# Changing a minibinder against a bacterial PTS EIIB protein

The target is a bacterial PTS EIIB type-2 domain-containing protein.

Target sequence: MIKKIMCFCGSGLGTSFVMEMNVKKALKNLGIEGVTVDHSTIDDVVQGAADLFICSADLLPNAEKAGKAIGLNNMVAVKEIQEKLKEVFEGEG

Starting binder sequence: SRRAIRRLIRQLRLLRMDARQFMRQFRENVREIAELMEAGEEDEEEAIEQLEDALSAYRAFVERWAREYPRAWRRFLRDLRNGNN

Predicted structure:
């Protein structure tokens, strides 16, 4: 069960924050509640830090070492994020 | 000190890389929306919603970046002052 999502980038400052904001918007659009979303740096990406990791596609291998992960081709495209989250949350069922 | 300078340069480089990536993806997103509209594959209402999402991301990124860039400089100046004690 996914209750915590961590968005990350190398610096943990600007782009992970954008992903966090858009993930929250995507969850709202999907009607998914009860999920905490945060942003962080790649150094915080360790097993158990979150139930789902989200990053740009080039960092997906780093995330997969820590657990379940989604790689984004475009962090600005809320539609992409919604589609990928929908697949993950439908797979929980 | 030399360590403080290296840390500042690294932080500024990472912030600039973040800005380049964001701006590239922002422009790509807007271009894609426009292309789908021109091809008749996206209606106006949906395109407006996607553009509003992109502009919201743009505002959030610029506001965050504007805070973090000066913070890196202030952190550097503080480190330099503490290293001179």
């Amino acid at each position: 069960m996914i209750k915590k999502i961590m968005c990350f980038c190398g610096s943990g400052l600007g782009t992970s924050f954008v992903m966090e904001m858009n993930v929250k918007k995507a969850l709202k659009n999907l009607g998914i509640e009860g999920v905490t979303v945060d942003h962080s740096t790649i150094d915080d990406v360790v097993q158990g830090a979150a139930d789902l990791f989200i990053c740009s596609a080039d960092l997906l291998p780093n995330a997969e070492k820590a657990g379940k992960a989604i790689g984004l081709n475009n962090m600005v495209a809320v539609k992409e994020i919604q589609e990928k989250l929908k697949e993950v949350f439908e797979g929980e069922g | 000190s030399r360590r403080a300078i290296r840390r500042l340069i690294r932080q500024l480089r990472l912030l600039r890389m973040d800005a380049r990536q964001f701006m590239r993806q922002f422009r790509e997103n807007v271009r894609e929306i426009a292309e789908l509209m021109e091809a008749g594959e996206e209606d106006e209402e949906e395109a407006i919603e996607q553009l509003e999402d992109a502009l919201s991301a743009y505002r959030a990124f610029v506001e965050r970046w504007a805070r973090e860039y000066p913070r890196a400089w202030r952190r550097f100046l503080r480190d330099l002052r503490n290293g001179n004690n």

All structures and outcomes here were computed, not measured, and real binding may differ.

## Mutant 1: F22W

F22, on the binder's first helix, rested against target V18 and V76. With tryptophan in its place, predicted affinity fell sharply. The mutant could not be placed reliably on the target, which suggests that the space by these valines suits a phenyl ring but not the larger indole.

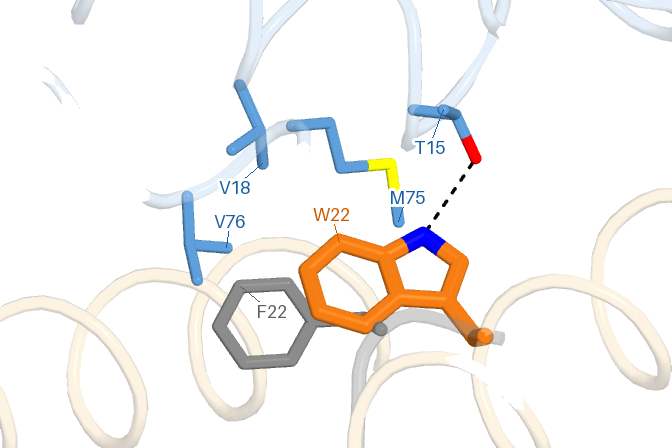
F22W near target T15, V18, M75 and V76, with the old side chain in gray, the new one in orange and target residues in blue. Dashes in these pictures mark polar contacts in a single prediction; the text follows the consensus of the predictions, so the two can differ.

## Mutant 2: L15M+Q25N

On helix 1, binder L15 touched target L13, while binder Q25 hydrogen-bonded to the target backbone at N73 and M75. The mutant ranked about the same and was not kept. M15 still met target L13, and the shorter N25 held the bond to M75 but not to N73. New contacts, including a hydrogen bond from binder Q21 to target D58, may have compensated.

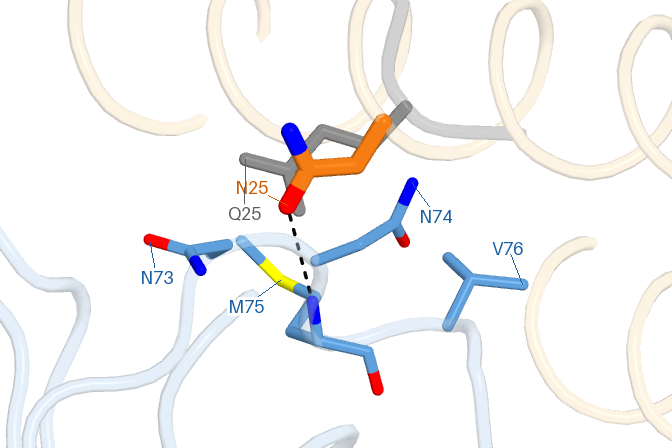
Q25N beside target N73, N74, M75 and V76.

## Mutant 3: D18G+Q25N

Q25N was next paired with glycine at binder D18, a helix 1 residue that hydrogen-bonded to target S11 and lay against T15. This pair ranked far worse and gave no dependable complex. Since Q25N had been tolerated alongside L15M, suspicion fell on glycine, which removes the polar side chain and tends to loosen helices.

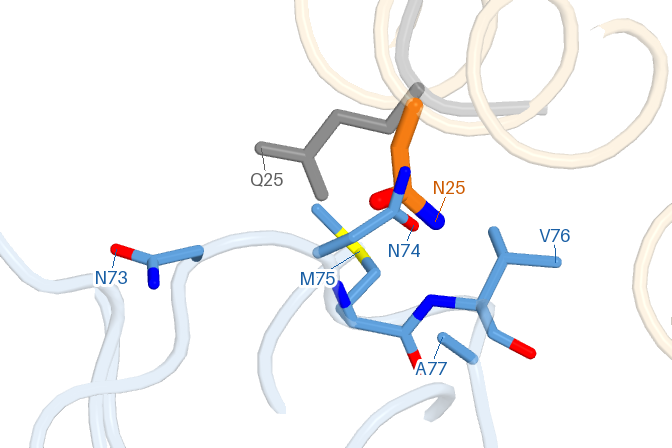
Q25N, overlaid on the earlier design's pose, with target N73, N74, M75, V76 and A77.

## Mutant 4: Q25S+D53Y

Binder Q25 bonded to the target's N73–M75 loop, and D53, on helix 2, formed a salt bridge with target K25 and touched V78. Predicted affinity dropped steeply, leaving the binder's position uncertain. Serine may be too short to reach the loop, and tyrosine lacks the charge to pair with lysine, so either could have been responsible.

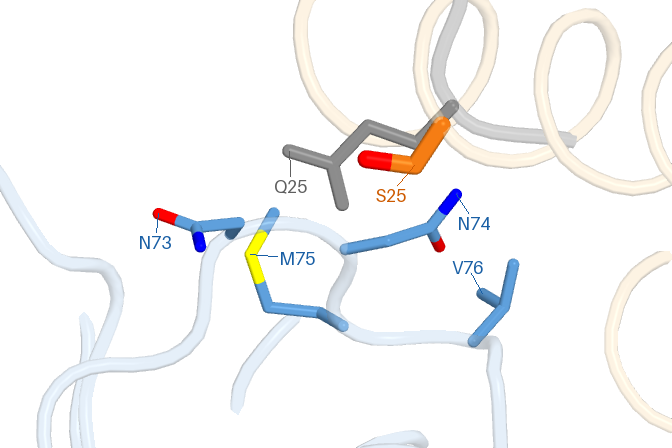
Q25S with target N73, N74, M75 and V76.

## Mutant 5: D18L+E42D

Leucine replaced binder D18, the partner of target S11, and aspartate replaced E42, a binder loop residue that only grazed target K79. Together they were expected to hurt badly. No trustworthy arrangement emerged, plausibly because a leucine side chain cannot hydrogen-bond to the target's S11 loop, although E42D may have contributed.

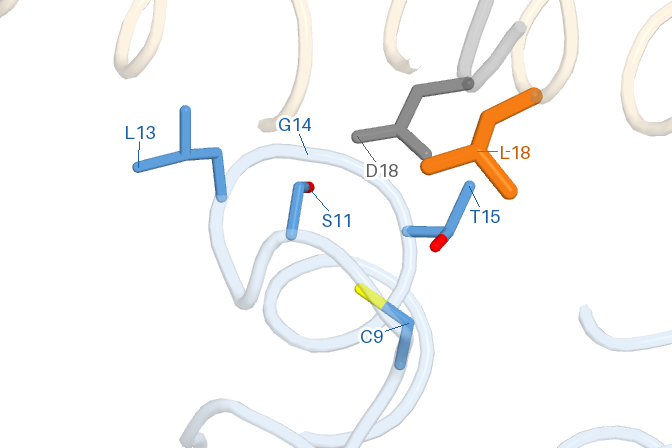
D18L, superimposed on the earlier design's pose, with target C9, S11, L13, G14 and T15.

## Mutant 6: D53N+F61L

Both changes lay on binder helix 2, where D53 paired with target K25 and F61 covered target G14 and V18. The result ranked far below the starting design, and its contacts could not be read with confidence. It had given up both a charge and an aromatic ring, and their costs could not be separated.

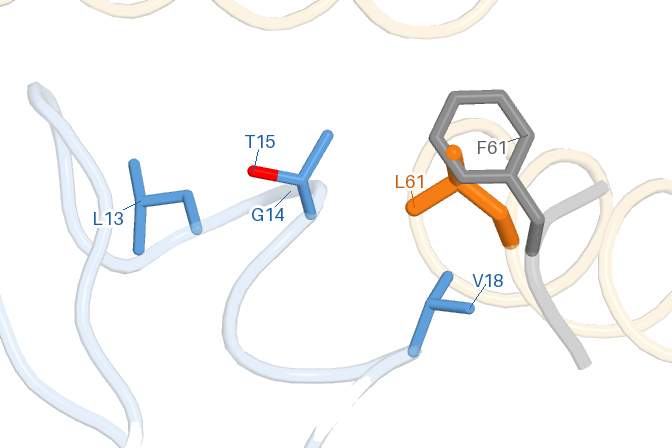
F61L near target L13, G14, T15 and V18.

## Mutant 7: F61T

Here binder F61, the ring over target G14 and V18, was changed alone. Predicted affinity fell a long way, and no reliable binding mode was found. Glycine leaves an open patch on a helix that a broad ring can cover, and the small, branched threonine probably could not.

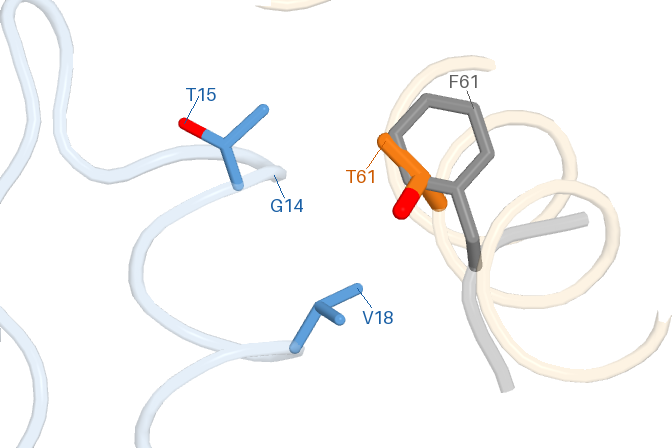
F61T facing target G14, T15 and V18.

## Mutant 8: D18L+D53L

Leucines replaced binder D18, which bonded to target S11, and binder D53, which paired with target K25. The mutant ranked much worse, with no credible placement on the target. Leucine resembles aspartate in shape, so the loss of polar chemistry at one or both sites was the likely cause.

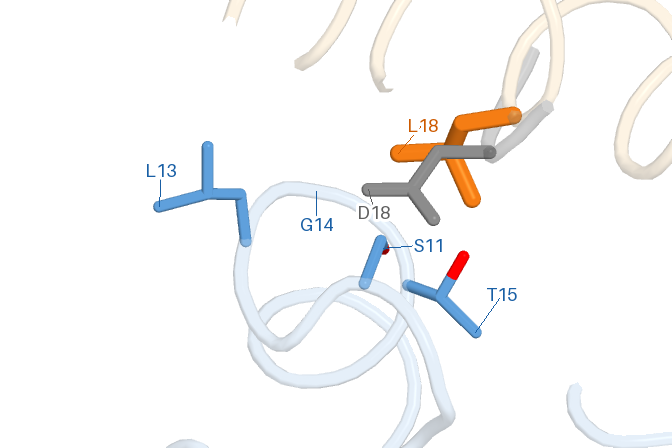
D18L beside target S11, L13, G14 and T15.

## Mutant 9: E28V+A60R

Binder E28, on helix 1, brushed target N74, and binder A60, on helix 2, sat against target M21. A large fall in predicted affinity followed these changes. The complex was too uncertain to interpret, but arginine may have crowded a spot suited to alanine, and valine is also a poorer helix former than glutamate.

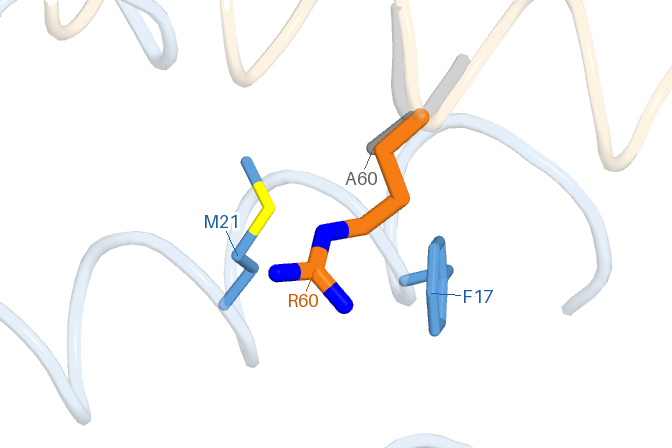
A60R, placed on the earlier design's pose, with target F17 and M21.

## Mutant 10: E68Y

E68, at the end of binder helix 2, leaned on target L13. Tyrosine there was expected to hurt. Y68 found no lasting partner, and binder Y69 met L13 instead. Binder Q11 gained a bond to the backbone of target S11, while binder Q50 lost target K79. The rearrangement apparently did not make up for what glutamate had provided.

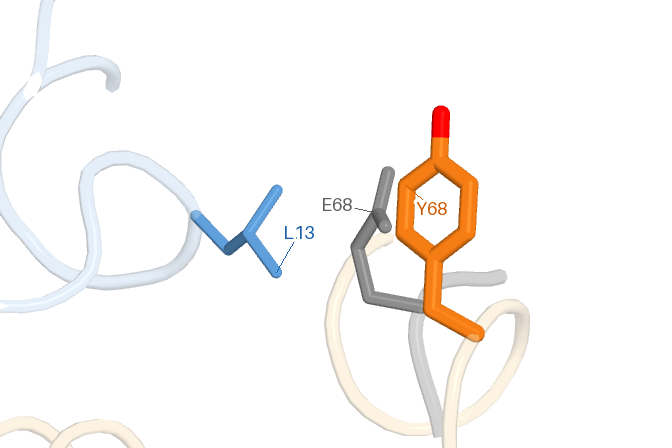
E68Y and target L13.

## Mutant 11: N29Q+S56E

Binder N29, on helix 1, touched target V76, while S56, on helix 2, scarcely reached target M21 and K25. Predicted affinity held roughly level, so neither change was kept. Q29 extended to target A77, and E56 lay against M21 and formed a salt bridge with K25. Losses elsewhere, between binder D18 and target T15 and between binder Q50 and target K79, may have offset the gains.

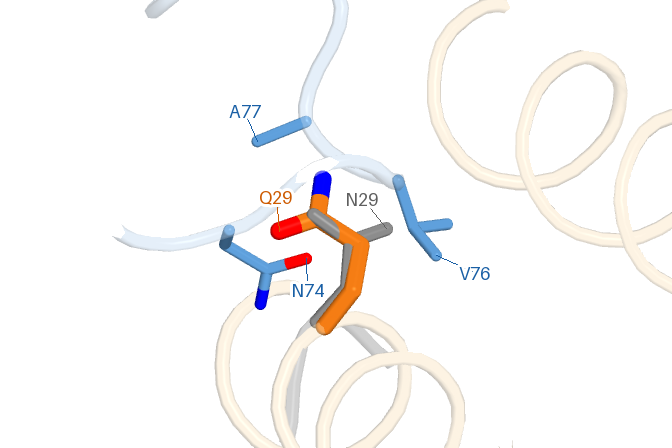
N29Q near target N74, V76 and A77.

## Mutant 12: D18Q+R64L

Binder D18 engaged target S11 and T15, and R64, on helix 2, lay along target F17 and hydrogen-bonded to H39. This combination ranked worse. Q18 preserved the aspartate's contacts and L64 touched target G14 and F17, but the H39 bond disappeared, as did contacts made by binder L14, Q50 and E68. Those losses, or the missing charge at position 18, could explain the decline.

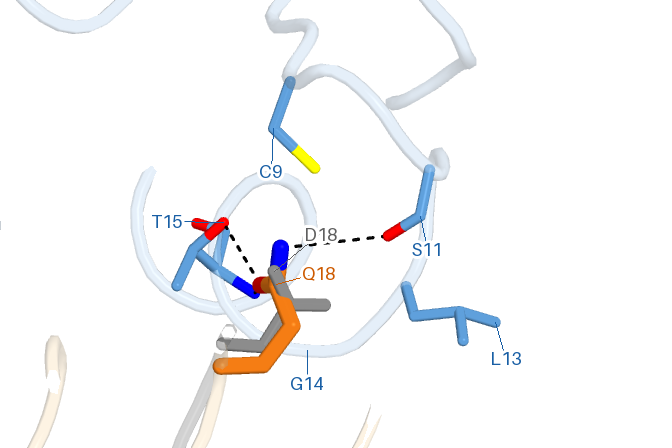
D18Q among target C9, S11, L13, G14 and T15.

## Mutant 13: L8Y+F61Y

Still in the starting design, tyrosines replaced L8, which had no stable target contact from helix 1, and F61, which covered target G14 and V18. Predicted affinity rose, making this the best design so far.

Y8 remained unengaged, whereas Y61 kept the ring's contacts and added target T15. Binder D18 exchanged its bond to target S11 for bonds to the side chain and backbone of T15. These shifts made F61Y the likelier contributor, though it was not tested alone.

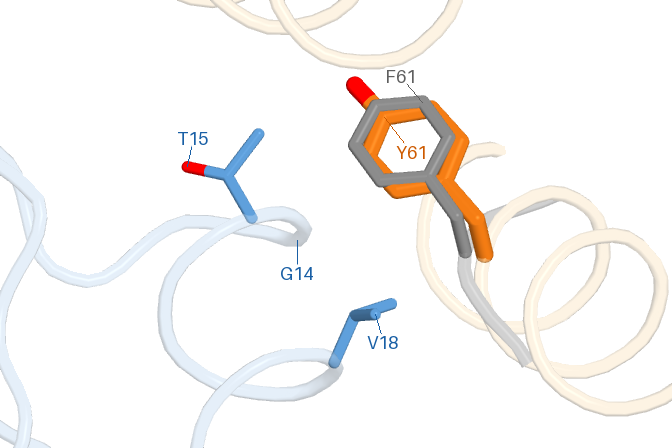
F61Y with target G14, T15 and V18.

## Mutant 14: W65M

W65, a helical turn beyond binder Y61, made no persistent contact with the target. Methionine ranked better and was carried forward with both tyrosines. M65 only skimmed target G14, so the contacts did not explain the gain. A flexible side chain may simply have fitted better than a bulky indole.

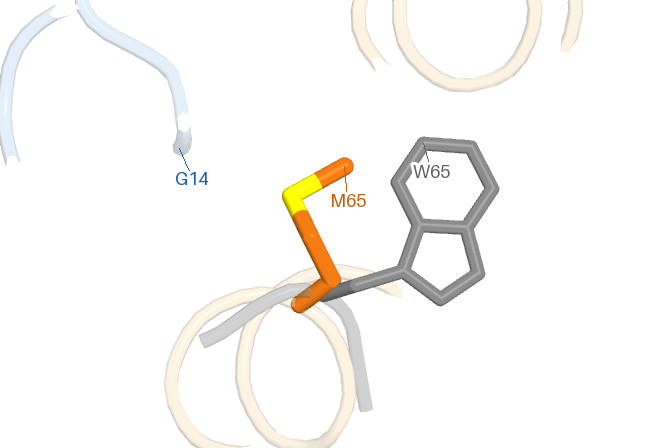
W65M near target G14.

## Mutant 15: L14P+E68K

In the best design so far, L14 on helix 1 and E68 on helix 2 each made only glancing contact with target L13. Changing both was expected to hurt severely. Neither new residue engaged the target, and binder L15 and Q50 lost hold of target L13 and K79, respectively. Proline may have distorted helix 1, though the charge reversal could also have mattered.

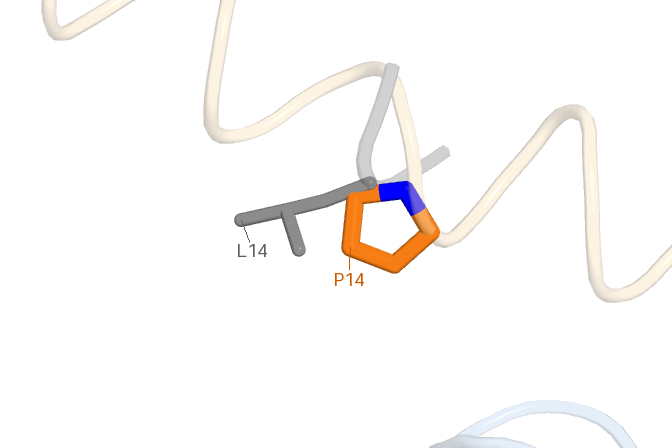
L14P, with the old binder overlaid on the new pose and no target residue near enough to draw.

## Mutant 16: A47L

Binder A47, on helix 2, had no regular partner on the target. Leucine left the ranking essentially unchanged and was not adopted. L47 also made no steady contact, and packing shifted only modestly around target M75 and V76. Extra hydrophobic bulk presumably offered little where it did not reach the target.

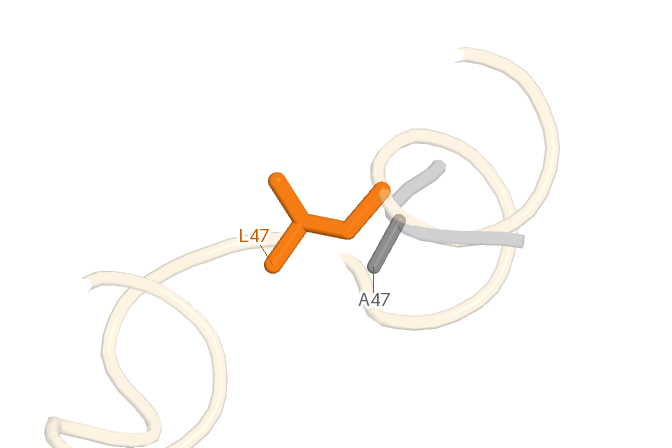
A47L, with no target residue close enough to show.

## Mutant 17: Q11L+S56E

Binder Q11, on helix 1, lacked a consistent contact, and binder S56 lay at the fringe of target M21 and K25. The pair was expected to help, and it joined the best design so far.

E56 formed a salt bridge with K25. L11 just reached target L13, while binder M65 and Y69 settled against that leucine and binder D18 bonded to its backbone. The same salt bridge had brought no net gain in mutant 11, so the benefit may have depended on Q11L or on the changes already kept.

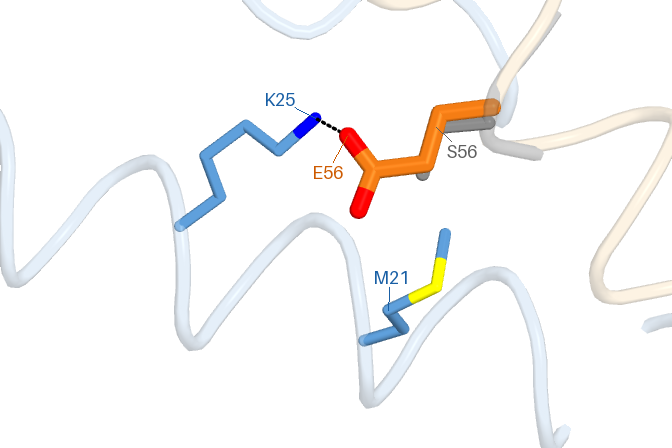
S56E with target M21 and K25.

## Mutant 18: N29E

Binder N29 now touched both target V76 and A77. Glutamate made little difference to predicted affinity and was not retained. E29 kept both contacts, while binder Q21 gained hydrogen bonds to target S56 and D58, and binder D18 lost those to the backbone of target L13 and G14. Asparagine, glutamine and glutamate all packed here, suggesting a tolerant position.

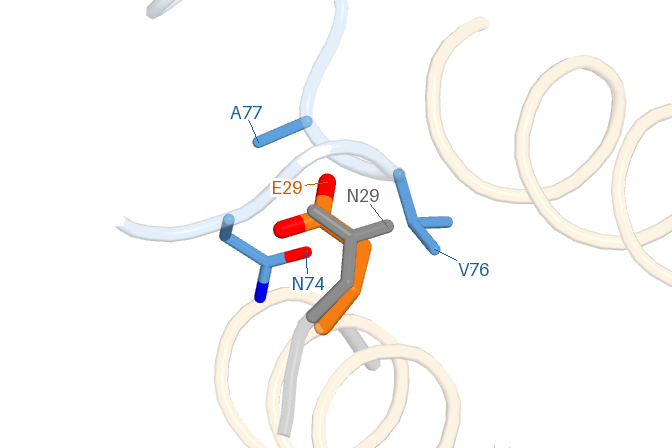
N29E beside target N74, V76 and A77.

## The final design

The best design overall was mutant 17, carrying L8Y+Q11L+S56E+F61Y+W65M. It ranked far better than the start, and its interface was predicted with confidence.

Final binder sequence: SRRAIRRYIRLLRLLRMDARQFMRQFRENVREIAELMEAGEEDEEEAIEQLEDALEAYRAYVERMAREYPRAWRRFLRDLRNGNN

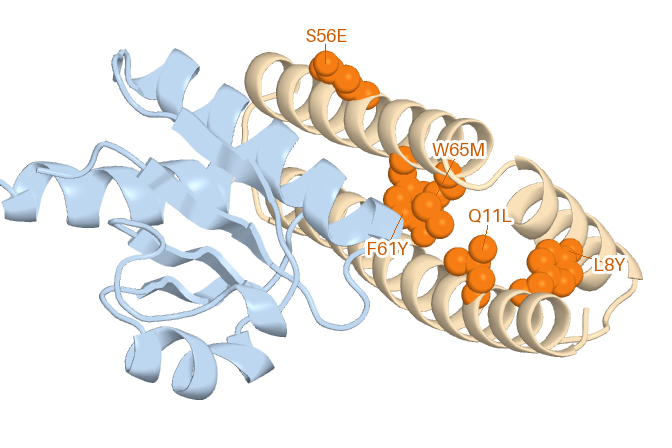
The final complex, with the target in pale blue, the binder in pale orange and side chains that differ from the start as orange spheres.

## What this target wants from a binder

On binder helix 1, the predictions favored aspartate at 18, accepting hydrogen bonds from the target's S11–T15 stretch, and phenylalanine at 22, against target V18 and V76. An amide at 25 suited the backbone of the target's N73–M75 loop, with binder Q21, F26 and N29 packing nearby.

On helix 2, they favored an aromatic ring at 61 over target G14 and V18, tyrosine in the best design, and methionine over tryptophan at 65. Binder M65 and Y69 covered target L13, and acidic residues at 53 and 56 paired with target K25. The best design also kept a small A60 against target M21 and R64 along target F17.

The predictions argued most directly against tryptophan at 22, threonine at 61 and, less strongly, tyrosine at 68. Every mutant that replaced binder D18 or D53 also ranked worse, as did those with proline at 14 or arginine at 60. Those changes came in pairs, so their individual costs remain uncertain, but the predictions favor avoiding them.